Antibody mutations against a Eubacteriales general secretion pathway domain protein

The target is a general secretion pathway domain protein from Eubacteriales, possibly a single domain of it: MQCKLHYLDRAEVGEYIKTHLAYAGADHDIFSDNAVDEIFKFSSGAARMVNKVCTHCLIYGAQNNRNIIDDHMVKFVVQGELS

The starting antibody Fv, numbered sequentially along each chain (H: for heavy, L: for light), is: VH: QVQLVQSGAEVKKPGSSVKVSCKASGGDIYTFYISWVRQAPGQGLEWMGWILPIFGNTNYAQKFQGRVIITADESSNTAYMELNSLKSEDTAVYYCAKTRNEFDEDGRLIILNAMSIWGQGTMVTVSS VL: DIVLTQTPLSLPVSLGDQASISCRSSQSLLHSNGNTYLHWYLQKPGQSPKLLIYKVSNRFSGVPDRFSGSGSGTDFTLKISRVEAEDLGVYFCSQSDGSNTITFGAGTKLELK

Folding the sequences together gives this model.
């Protein structure tokens, strides 16, 4: 529901990533369960923050030949200055 | 809060090597930049290099290229600096420091910021 | 390599004085993103360096507002409006703006007359 997109629970964050940030043609989940845990922890379910973190993870994952985004990638992104 | 604790003082002979450790607590050392900086007695600060462990990237100051090796171990949450072929002028206090970073406007480049958290320093004395 | 030149190398003061320390870069530190990655550290006697000012003028957490940084391009200044005993030590400027290297100035020792 559109009104829940501002504040997502952990399961909703996982589903949001799959449906709204997924790249077409991927044959597996790009973000590991541990990565989704870290995204939820940092974002508190705020969809705008989920988008920002995921976008940076995908950029640096691609630059470093990562086919899976793990919790270390998320931690690296969130400890850097995002704005 | 991240804290960095370094190994104890060392006395070394010329021609030998030293390996200084830098253990992080309150943060995951694998996910941020660690720089190594030294200070000879009565002298200023001299940057030696950095590591970003998640990608295995290192960068060394030209003066130390070929003599310094910076590594990190995820399981022990510890970074290391090894300096080979020691000379008396390598006598110094060696510091590790967490180096902040930011991303450029497009998010494609990583830009280093200041060294916000410093270890306590490790005195290395090189003498015959 | 970018060279940072600090003046003076020694700055004798009385408590309560204003102090001013200069850092000059061999080339502009203005990044293409509009930021300048010039930082200031204080090393008190017997201690590790501590970050004071990052990106020219931003005070790091816990740094008193008597410290201020300014400058652009190649010329930068750290000012202390009223020197206190805890401010004594060596001040270093440093640059980090994406050159793959980090460099320090030689330091300015702030000491009592």
């Amino acid at each position: 529901m559109q009104c829940k997109l501002h504040y997502l629970d952990r399961a909703e964050v996982g589903e949001y990533i799959k449906t709204h940030l997924a790249y077409a043609g991927a044959d597996h989940d790009i973000f590991s369960d541990n990565a989704v845990d870290e995204i939820f922890k940092f974002s508190s379910g705020a969809a705008r923050m989920v988008n920002k973190v995921c976008t940076h993870c995908l950029i640096y994952g691609a630059q470093n030949n990562r086919n899976i985004i793990d919790d270390h990638m998320v931690k690296f992104v969130v400890q850097g200055e995002l704005s | 809060q991240v804290q960095l604790v370094q190994s104890g003082a060392e006395v070394k002979k010329p021609g030998s090597s030293v390996k200084v450790s830098c253990k992080a607590s309150g943060g995951d050392i694998y996910t941020f930049y660690i720089s190594w900086v030294r200070q000879a007695p009565g002298q200023g600060l001299e940057w030696m290099g950095w590591i970003l462990p998640i990608f295995g990237n290192t960068n060394y100051a030209q003066k130390f290229q070929g003599r310094v090796i910076i590594t990190a171990d995820e399981s022990s949450n510890t970074a290391y600096m090894e300096l080979n072929s020691l000379k008396s002028e390598d006598t110094a206090v060696y510091y590790c420091a967490k180096t902040r970073n930011e991303f450029d406007e497009d998010g494609r480049l990583i830009i280093l910021n200041a060294m916000s958290i410093w270890g306590q320093g490790t005195m290395v004395t090189v003498s015959s | 390599d970018i060279v940072l030149t600090q003046t003076p190398l020694s700055l004798p003061v009385s408590l309560g004085d204003q102090a001013s320390i200069s850092c000059r870069s061999s080339q502009s530190l203005l990044h293409s993103n509009g930021n300048t990655y010039l930082h200031w550290y204080l090393q008190k006697p017997g201690q590790s360096p501590k970050l004071l000012i990052y990106k020219v003028s931003n005070r790091f957490s816990g740094v008193p507002d008597r410290f201020s940084g300014s400058g652009s391009g190649t010329d930068f200044t750290l000012k202390i409006s009223r020197v206190e005993a805890e401010d004594l030590g060596v001040y270093f400027c440093s640059q980090s703006d994406g050159s793959n290297t980090i460099t320090f100035g030689a330091g300015t020792k702030l000491e009592l007359k």

All structures and mutation effects here come from computation, not from experiment.

Trial 1 combines H:F32Q, H:L52V and H:R108W and ranks far lower than the starting design, the initial baseline. In that design, H:Leu52 in CDR-H2 packs against target Phe76, H:Phe32 in CDR-H1 grazes Gln79, and H:Arg108 in CDR-H3 brushes Ile59, Tyr60 and Gln63 (unprefixed residues are always the target's). Valine may be too short to reach Phe76, but the variant cannot be placed reliably, so its contacts are unknown.

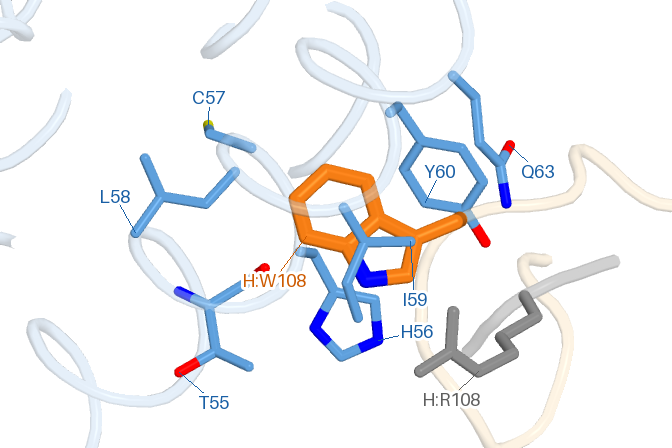
H:R108W overlaid on the baseline pose near Ile59, Tyr60 and Gln63, with the old side chain gray, the new one orange and the target blue. Dashes in these pictures mark polar contacts in a single prediction; a bond that most other predictions lack is treated as absent in the text.

Trial 2, with H:D28P, H:Y33R and H:R108G, also ranks far lower and yields no trustworthy complex. All the replaced residues touch the target only lightly: H:Asp28 at His72 and Lys75, H:Tyr33 at Phe76, and H:Arg108 as before. Proline and glycine could alter loop shape, and arginine puts a charge beside a hydrophobic ring.

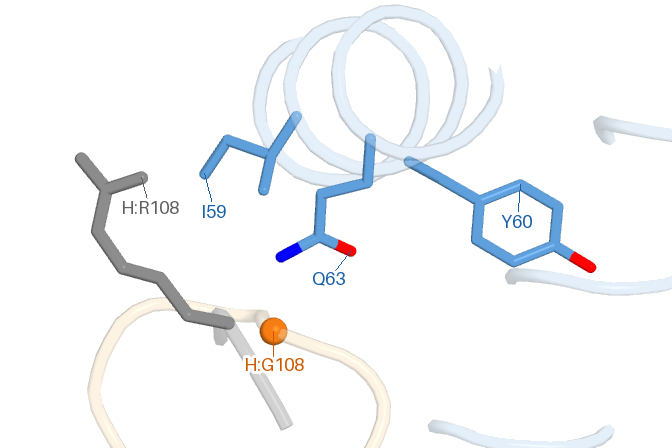
H:R108G beside target Ile59, Tyr60 and Gln63.

In trial 3, H:L52I, H:I54L and H:L109P are computed to be strongly unfavorable. H:Ile54 normally lies against His72, Met73 and Phe76 and hydrogen bonds to Arg66 through its backbone, while H:Leu109 skims Tyr60. The docking becomes uncertain. Swapping leucine and isoleucine changes branching, which may spoil the fit around Phe76, though a proline in CDR-H3 is just as plausible a cause.

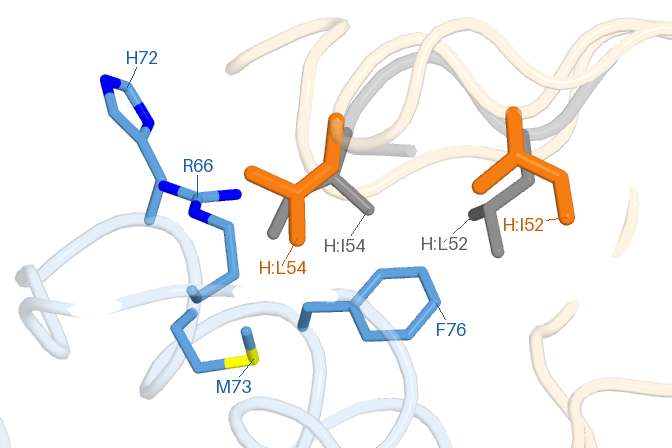
H:I54L and H:L52I with target Arg66, His72, Met73 and Phe76.

Trial 4 introduces H:F55H, H:R100L and H:N113A, and ranks lower. In the baseline, H:Phe55 rests on Asn64, Met73 and Phe76, H:Arg100 forms a salt bridge with Glu81, and H:Asn113 just reaches Glu81. No dependable pose emerges, but leucine cannot keep the salt bridge, and histidine is probably too polar for a patch of methionine and phenylalanine.

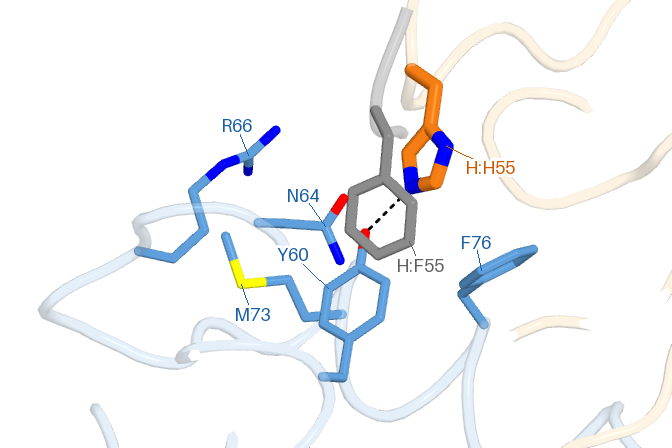
H:F55H among target Tyr60, Asn64, Met73 and Phe76.

With H:I54K, H:F55Q and H:R100S, trial 5 ranks far lower, again without a settled pose. The hydrophobic CDR-H2 pair covering Met73 and Phe76 turns polar, the lysine brings positive charge near Arg66, and serine removes the partner of Glu81. Losing that hydrophobic cover is a likely contributor.

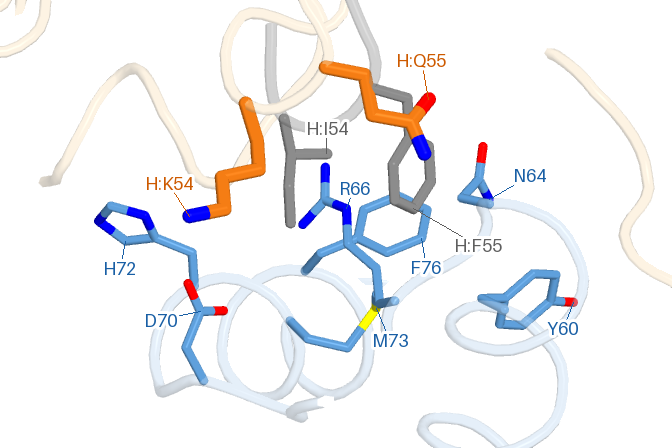
H:F55Q and H:I54K overlaid on the baseline pose near Arg66, His72, Met73 and Phe76.

Trial 6 tests H:D28N, H:F32M and H:F103M, a set computed to be very unfavorable. The CDR-H1 residues are peripheral, whereas H:Phe103 in CDR-H3 nestles among His56, Tyr60, Phe76, Val77, Gly80 and Leu82. The variant's placement is unresolved, but flexible methionine would be expected to fill this space between helices less well than a flat ring.

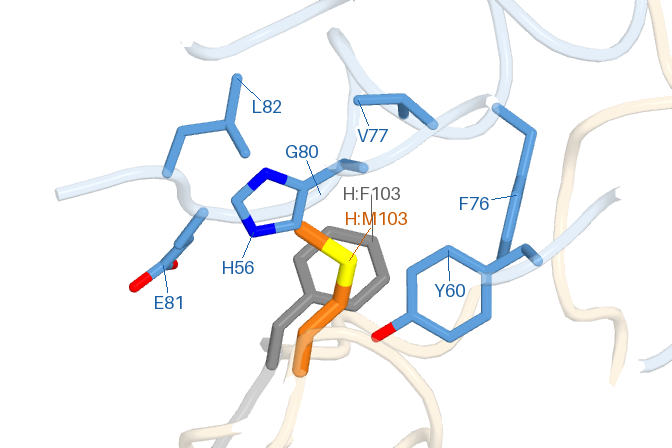
H:F103M overlaid on the baseline pose among His56, Tyr60, Phe76, Val77 and Gly80.

Trial 7 brings in H:N57Q, H:N101F and H:R108Q and ranks higher. H:Asn101 had hydrogen bonded to Gln79 and, backbone to backbone, to Glu81. H:Phe101 instead lies across Phe76, Gln79 and Gly80, with a backbone hydrogen bond to Ser83. Since glycine has no side chain, Gly80 plausibly leaves room for a ring against the helix.

H:Gln108 adds a backbone hydrogen bond to Gln63, and H:Gln57 lightly touches Asn64 where asparagine made no lasting contact. Elsewhere, H:Thr31 gains hydrogen bonds to Gln79 and H:Phe103 leaves Phe76. The gain cannot be assigned to one mutation, and all three enter the new baseline.

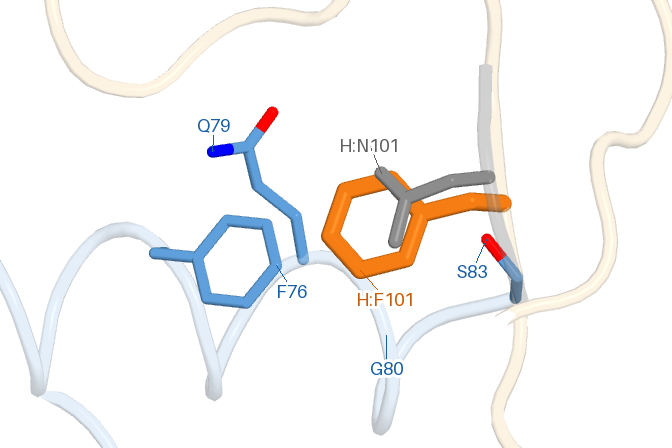
H:N101F with target Phe76, Gln79, Gly80 and Ser83.

H:R100Y, H:F101M and H:L109V make up trial 8, which ranks far lower than this baseline. H:Met101 keeps Phe76 and Gln79 but loses Gly80 and the bond to Ser83, and the return of H:Phe103 to Phe76 does not compensate. H:Arg100, by now only grazing Ser83, becomes a tyrosine with no persistent contact, while H:Val109 skims Tyr60 as leucine did. The lost ring at H:101 is the most visible explanation.

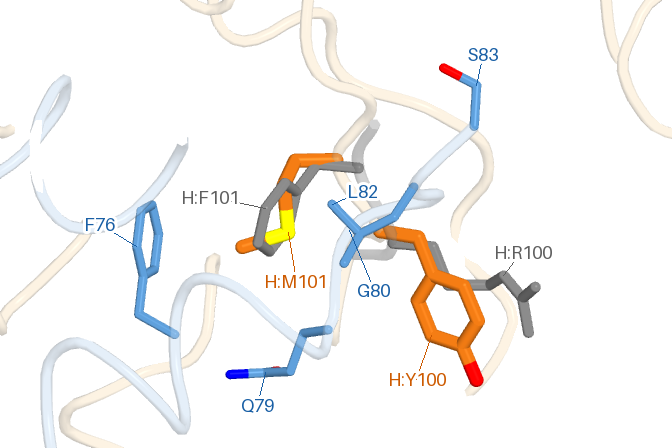
H:F101M and H:R100Y near target Phe76, Gln79, Gly80 and Ser83.

Trial 9, carrying H:F101H, H:G107L and H:S116D, ranks about level with the baseline and is not carried forward. H:His101 still covers Phe76, Gln79 and Gly80, trading the Ser83 bond for one to the backbone of Phe76, which suggests that a similarly sized ring can serve here. H:Leu107 loses glycine's backbone bond to Tyr60, and H:116 stays off the target. H:Asp28 gains a salt bridge to Lys75, H:Tyr33 packs on Phe76 and H:Ile54 on Met73, but H:Thr31 loses its backbone bond to Gln79. These shifts may cancel.

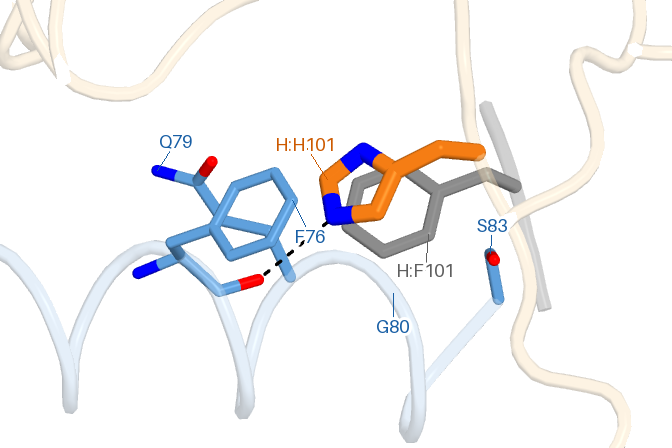
H:F101H with target Phe76, Gln79, Gly80 and Ser83.

Trial 10 pairs H:L52V with H:Q57L and H:F101W and is computed to be highly unfavorable, with no reliable binding mode. Tryptophan may be too large for the spot over Gly80, and leucine removes a polar group near Asn64. However, H:L52V, which shortens a residue touching Phe76, also appeared in trial 1 and could be responsible.

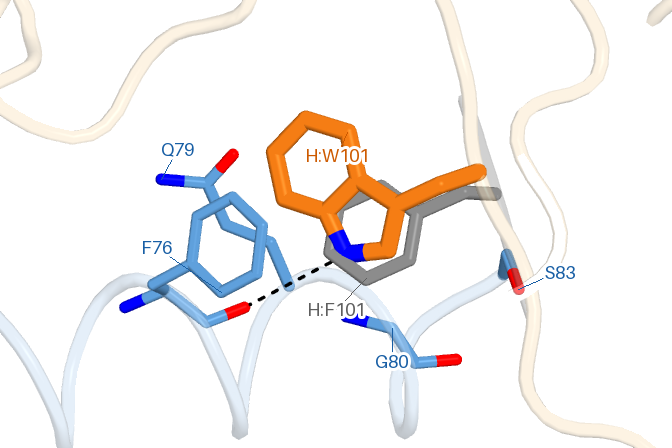
H:F101W beside target Phe76, Gln79, Gly80 and Ser83.

In trial 11, H:F101L, H:F103P and H:G107E rank far lower. Both CDR-H3 rings flanking Gly80 disappear, including the one reaching His56, Tyr60 and Val77, and the glycine bonded to Tyr60 becomes charged. The new contacts cannot be read with confidence, but proline is unlikely to replace that packing and may distort the loop.

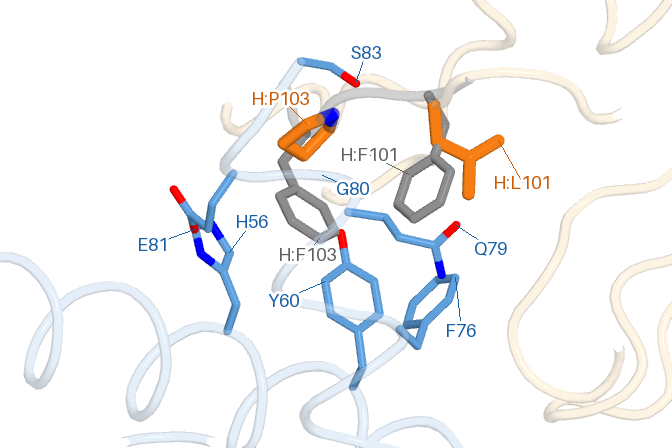
H:F103P and H:F101L overlaid on the baseline pose near His56, Tyr60, Phe76 and Gly80.

The mutations of trial 12, H:T31D, H:F32G and H:G107F, are computed to be heavily unfavorable and leave the pose in doubt. Baseline H:Thr31 sits against His72, Lys75 and Phe76 and hydrogen bonds to Gln79, on which H:Phe32 now packs. Aspartate would put a charge into that snug site, and glycine strips away the neighboring ring. The mutation at H:107 also threatens the bond to Tyr60.

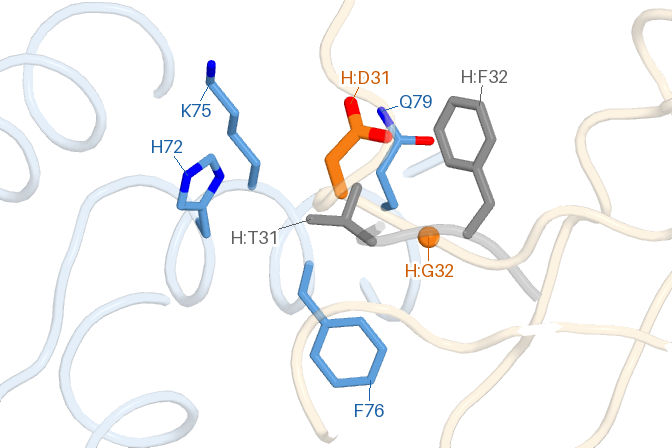
H:T31D and H:F32G with target His72, Lys75, Phe76 and Gln79.

Trial 13 repeats H:T31D and H:G107F, this time with H:F101L, and likewise ranks far lower. Keeping H:Phe32 does not restore a credible complex. Aspartate at H:31 remains a suspect despite nearby Lys75, but it is never separated from H:G107F, and the ring over Gly80 is missing too.

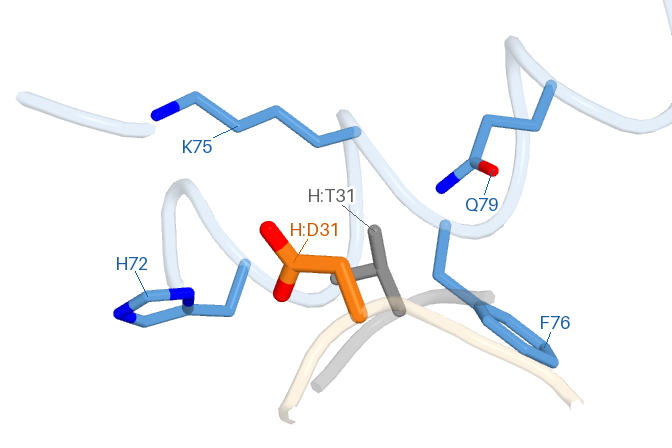
H:T31D beside target His72, Lys75, Phe76 and Gln79.

For trial 14, H:F32L, H:F101L and H:L109F together rank far lower. Both phenylalanines packing on Gln79 become leucines, and the light contact with Tyr60 gets a bulkier residue. With no firm pose, the cause is uncertain, though every set containing H:F101L fares badly, consistent with a preference for a flat ring there.

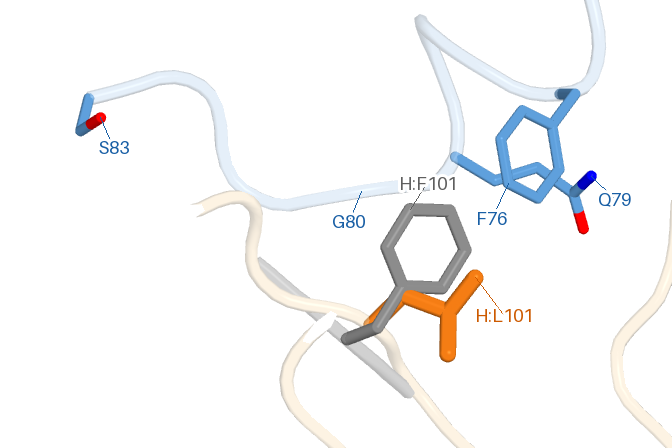
H:F101L near target Phe76, Gln79, Gly80 and Ser83.

Trial 15 applies H:D28Q, H:E105D and H:G107L, and the combination is computed to be favorable. H:Gln28 hydrogen bonds to Lys75, where aspartate bonded to His72. H:Asp105 forms a hydrogen bond to His56 that glutamate lacked, perhaps because the shorter side chain holds its carboxylate in a better position. H:Leu107 again gives up the Tyr60 bond without making a stable contact, so that bond appears dispensable. H:Tyr33 gains packing on Phe76 and H:Gln108 on Ile59, while framework H:Glu74 loses its bond to His72. All three mutations join the baseline, their separate effects unknown.

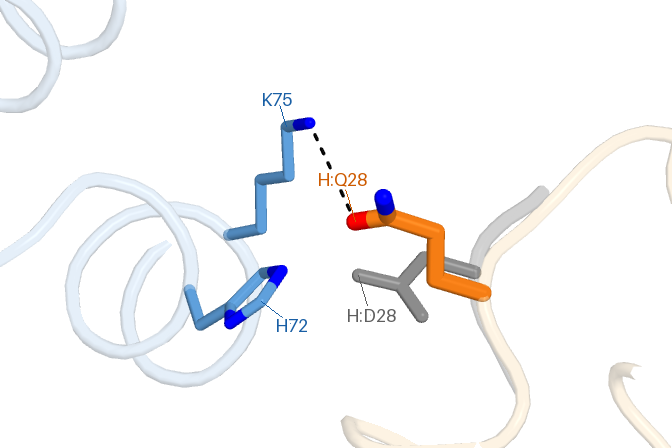
H:D28Q with target His72 and Lys75.

Trial 16, with H:Q28L, H:F55V and H:K98S, ranks far lower than the updated baseline and cannot be docked convincingly. Leucine cannot keep the hydrogen bond to Lys75, and serine is probably too short for the one H:Lys98 makes to Gln79. Valine, although hydrophobic, is unlikely to span Tyr60, Asn64, Met73 and Phe76 as H:Phe55 does.

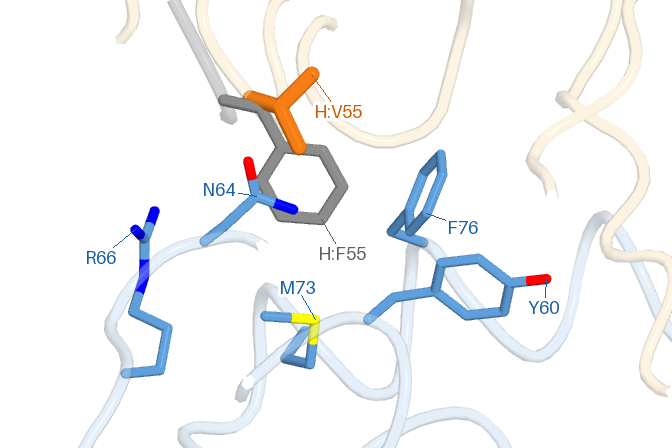
H:F55V overlaid on the baseline pose near Tyr60, Asn64, Met73 and Phe76.

The best design is the one from trial 15, carrying H:D28Q, H:N57Q, H:N101F, H:E105D, H:G107L and H:R108Q. It ranks far higher than the start, and its interface is predicted with confidence.

Its sequence is: VH: QVQLVQSGAEVKKPGSSVKVSCKASGGQIYTFYISWVRQAPGQGLEWMGWILPIFGQTNYAQKFQGRVIITADESSNTAYMELNSLKSEDTAVYYCAKTRFEFDDDLQLIILNAMSIWGQGTMVTVSS VL: DIVLTQTPLSLPVSLGDQASISCRSSQSLLHSNGNTYLHWYLQKPGQSPKLLIYKVSNRFSGVPDRFSGSGSGTDFTLKISRVEAEDLGVYFCSQSDGSNTITFGAGTKLELK

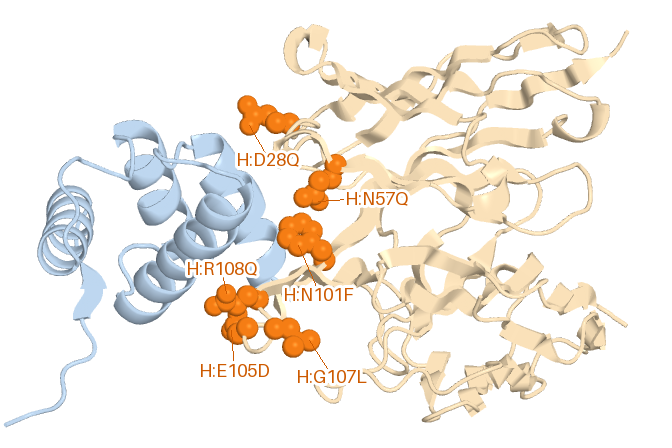
The final complex, with the target pale blue, the antibody pale orange and the mutated side chains as orange spheres.

On this target, the predictions favor hydrophobic heavy-chain coverage of the helical face around Phe76 and Tyr60. That means phenylalanine or a similarly sized ring at H:101 over Gly80, H:Phe103 against His56, Tyr60 and Val77, and H:Phe55 across Tyr60, Met73 and Phe76. H:Tyr33, H:Leu52, H:Ile54 and H:Ile110 complete the packing around Phe76, with H:Tyr30 on His72 and H:Phe32 on Gln79.

Around that core, the models favor hydrogen bonding side chains: H:Thr31 and H:Lys98 to Gln79, H:Gln28 to Lys75, and H:Asp105 to His56. Backbone bonds run from H:Ile54 to Arg66, H:Gln108 to Gln63 and H:Leu109 to Tyr60. The original salt bridge to Glu81 is absent from the best design.

The predictions disfavor sets that shrink the CDR-H2 hydrophobics or make them polar, replace the rings at H:101 or H:103 with nonaromatic residues, put tryptophan at H:101 or aspartate at H:31, or add proline to the contacting loops. Because every mutation was tested alongside others, each of these position-specific preferences remains an inference.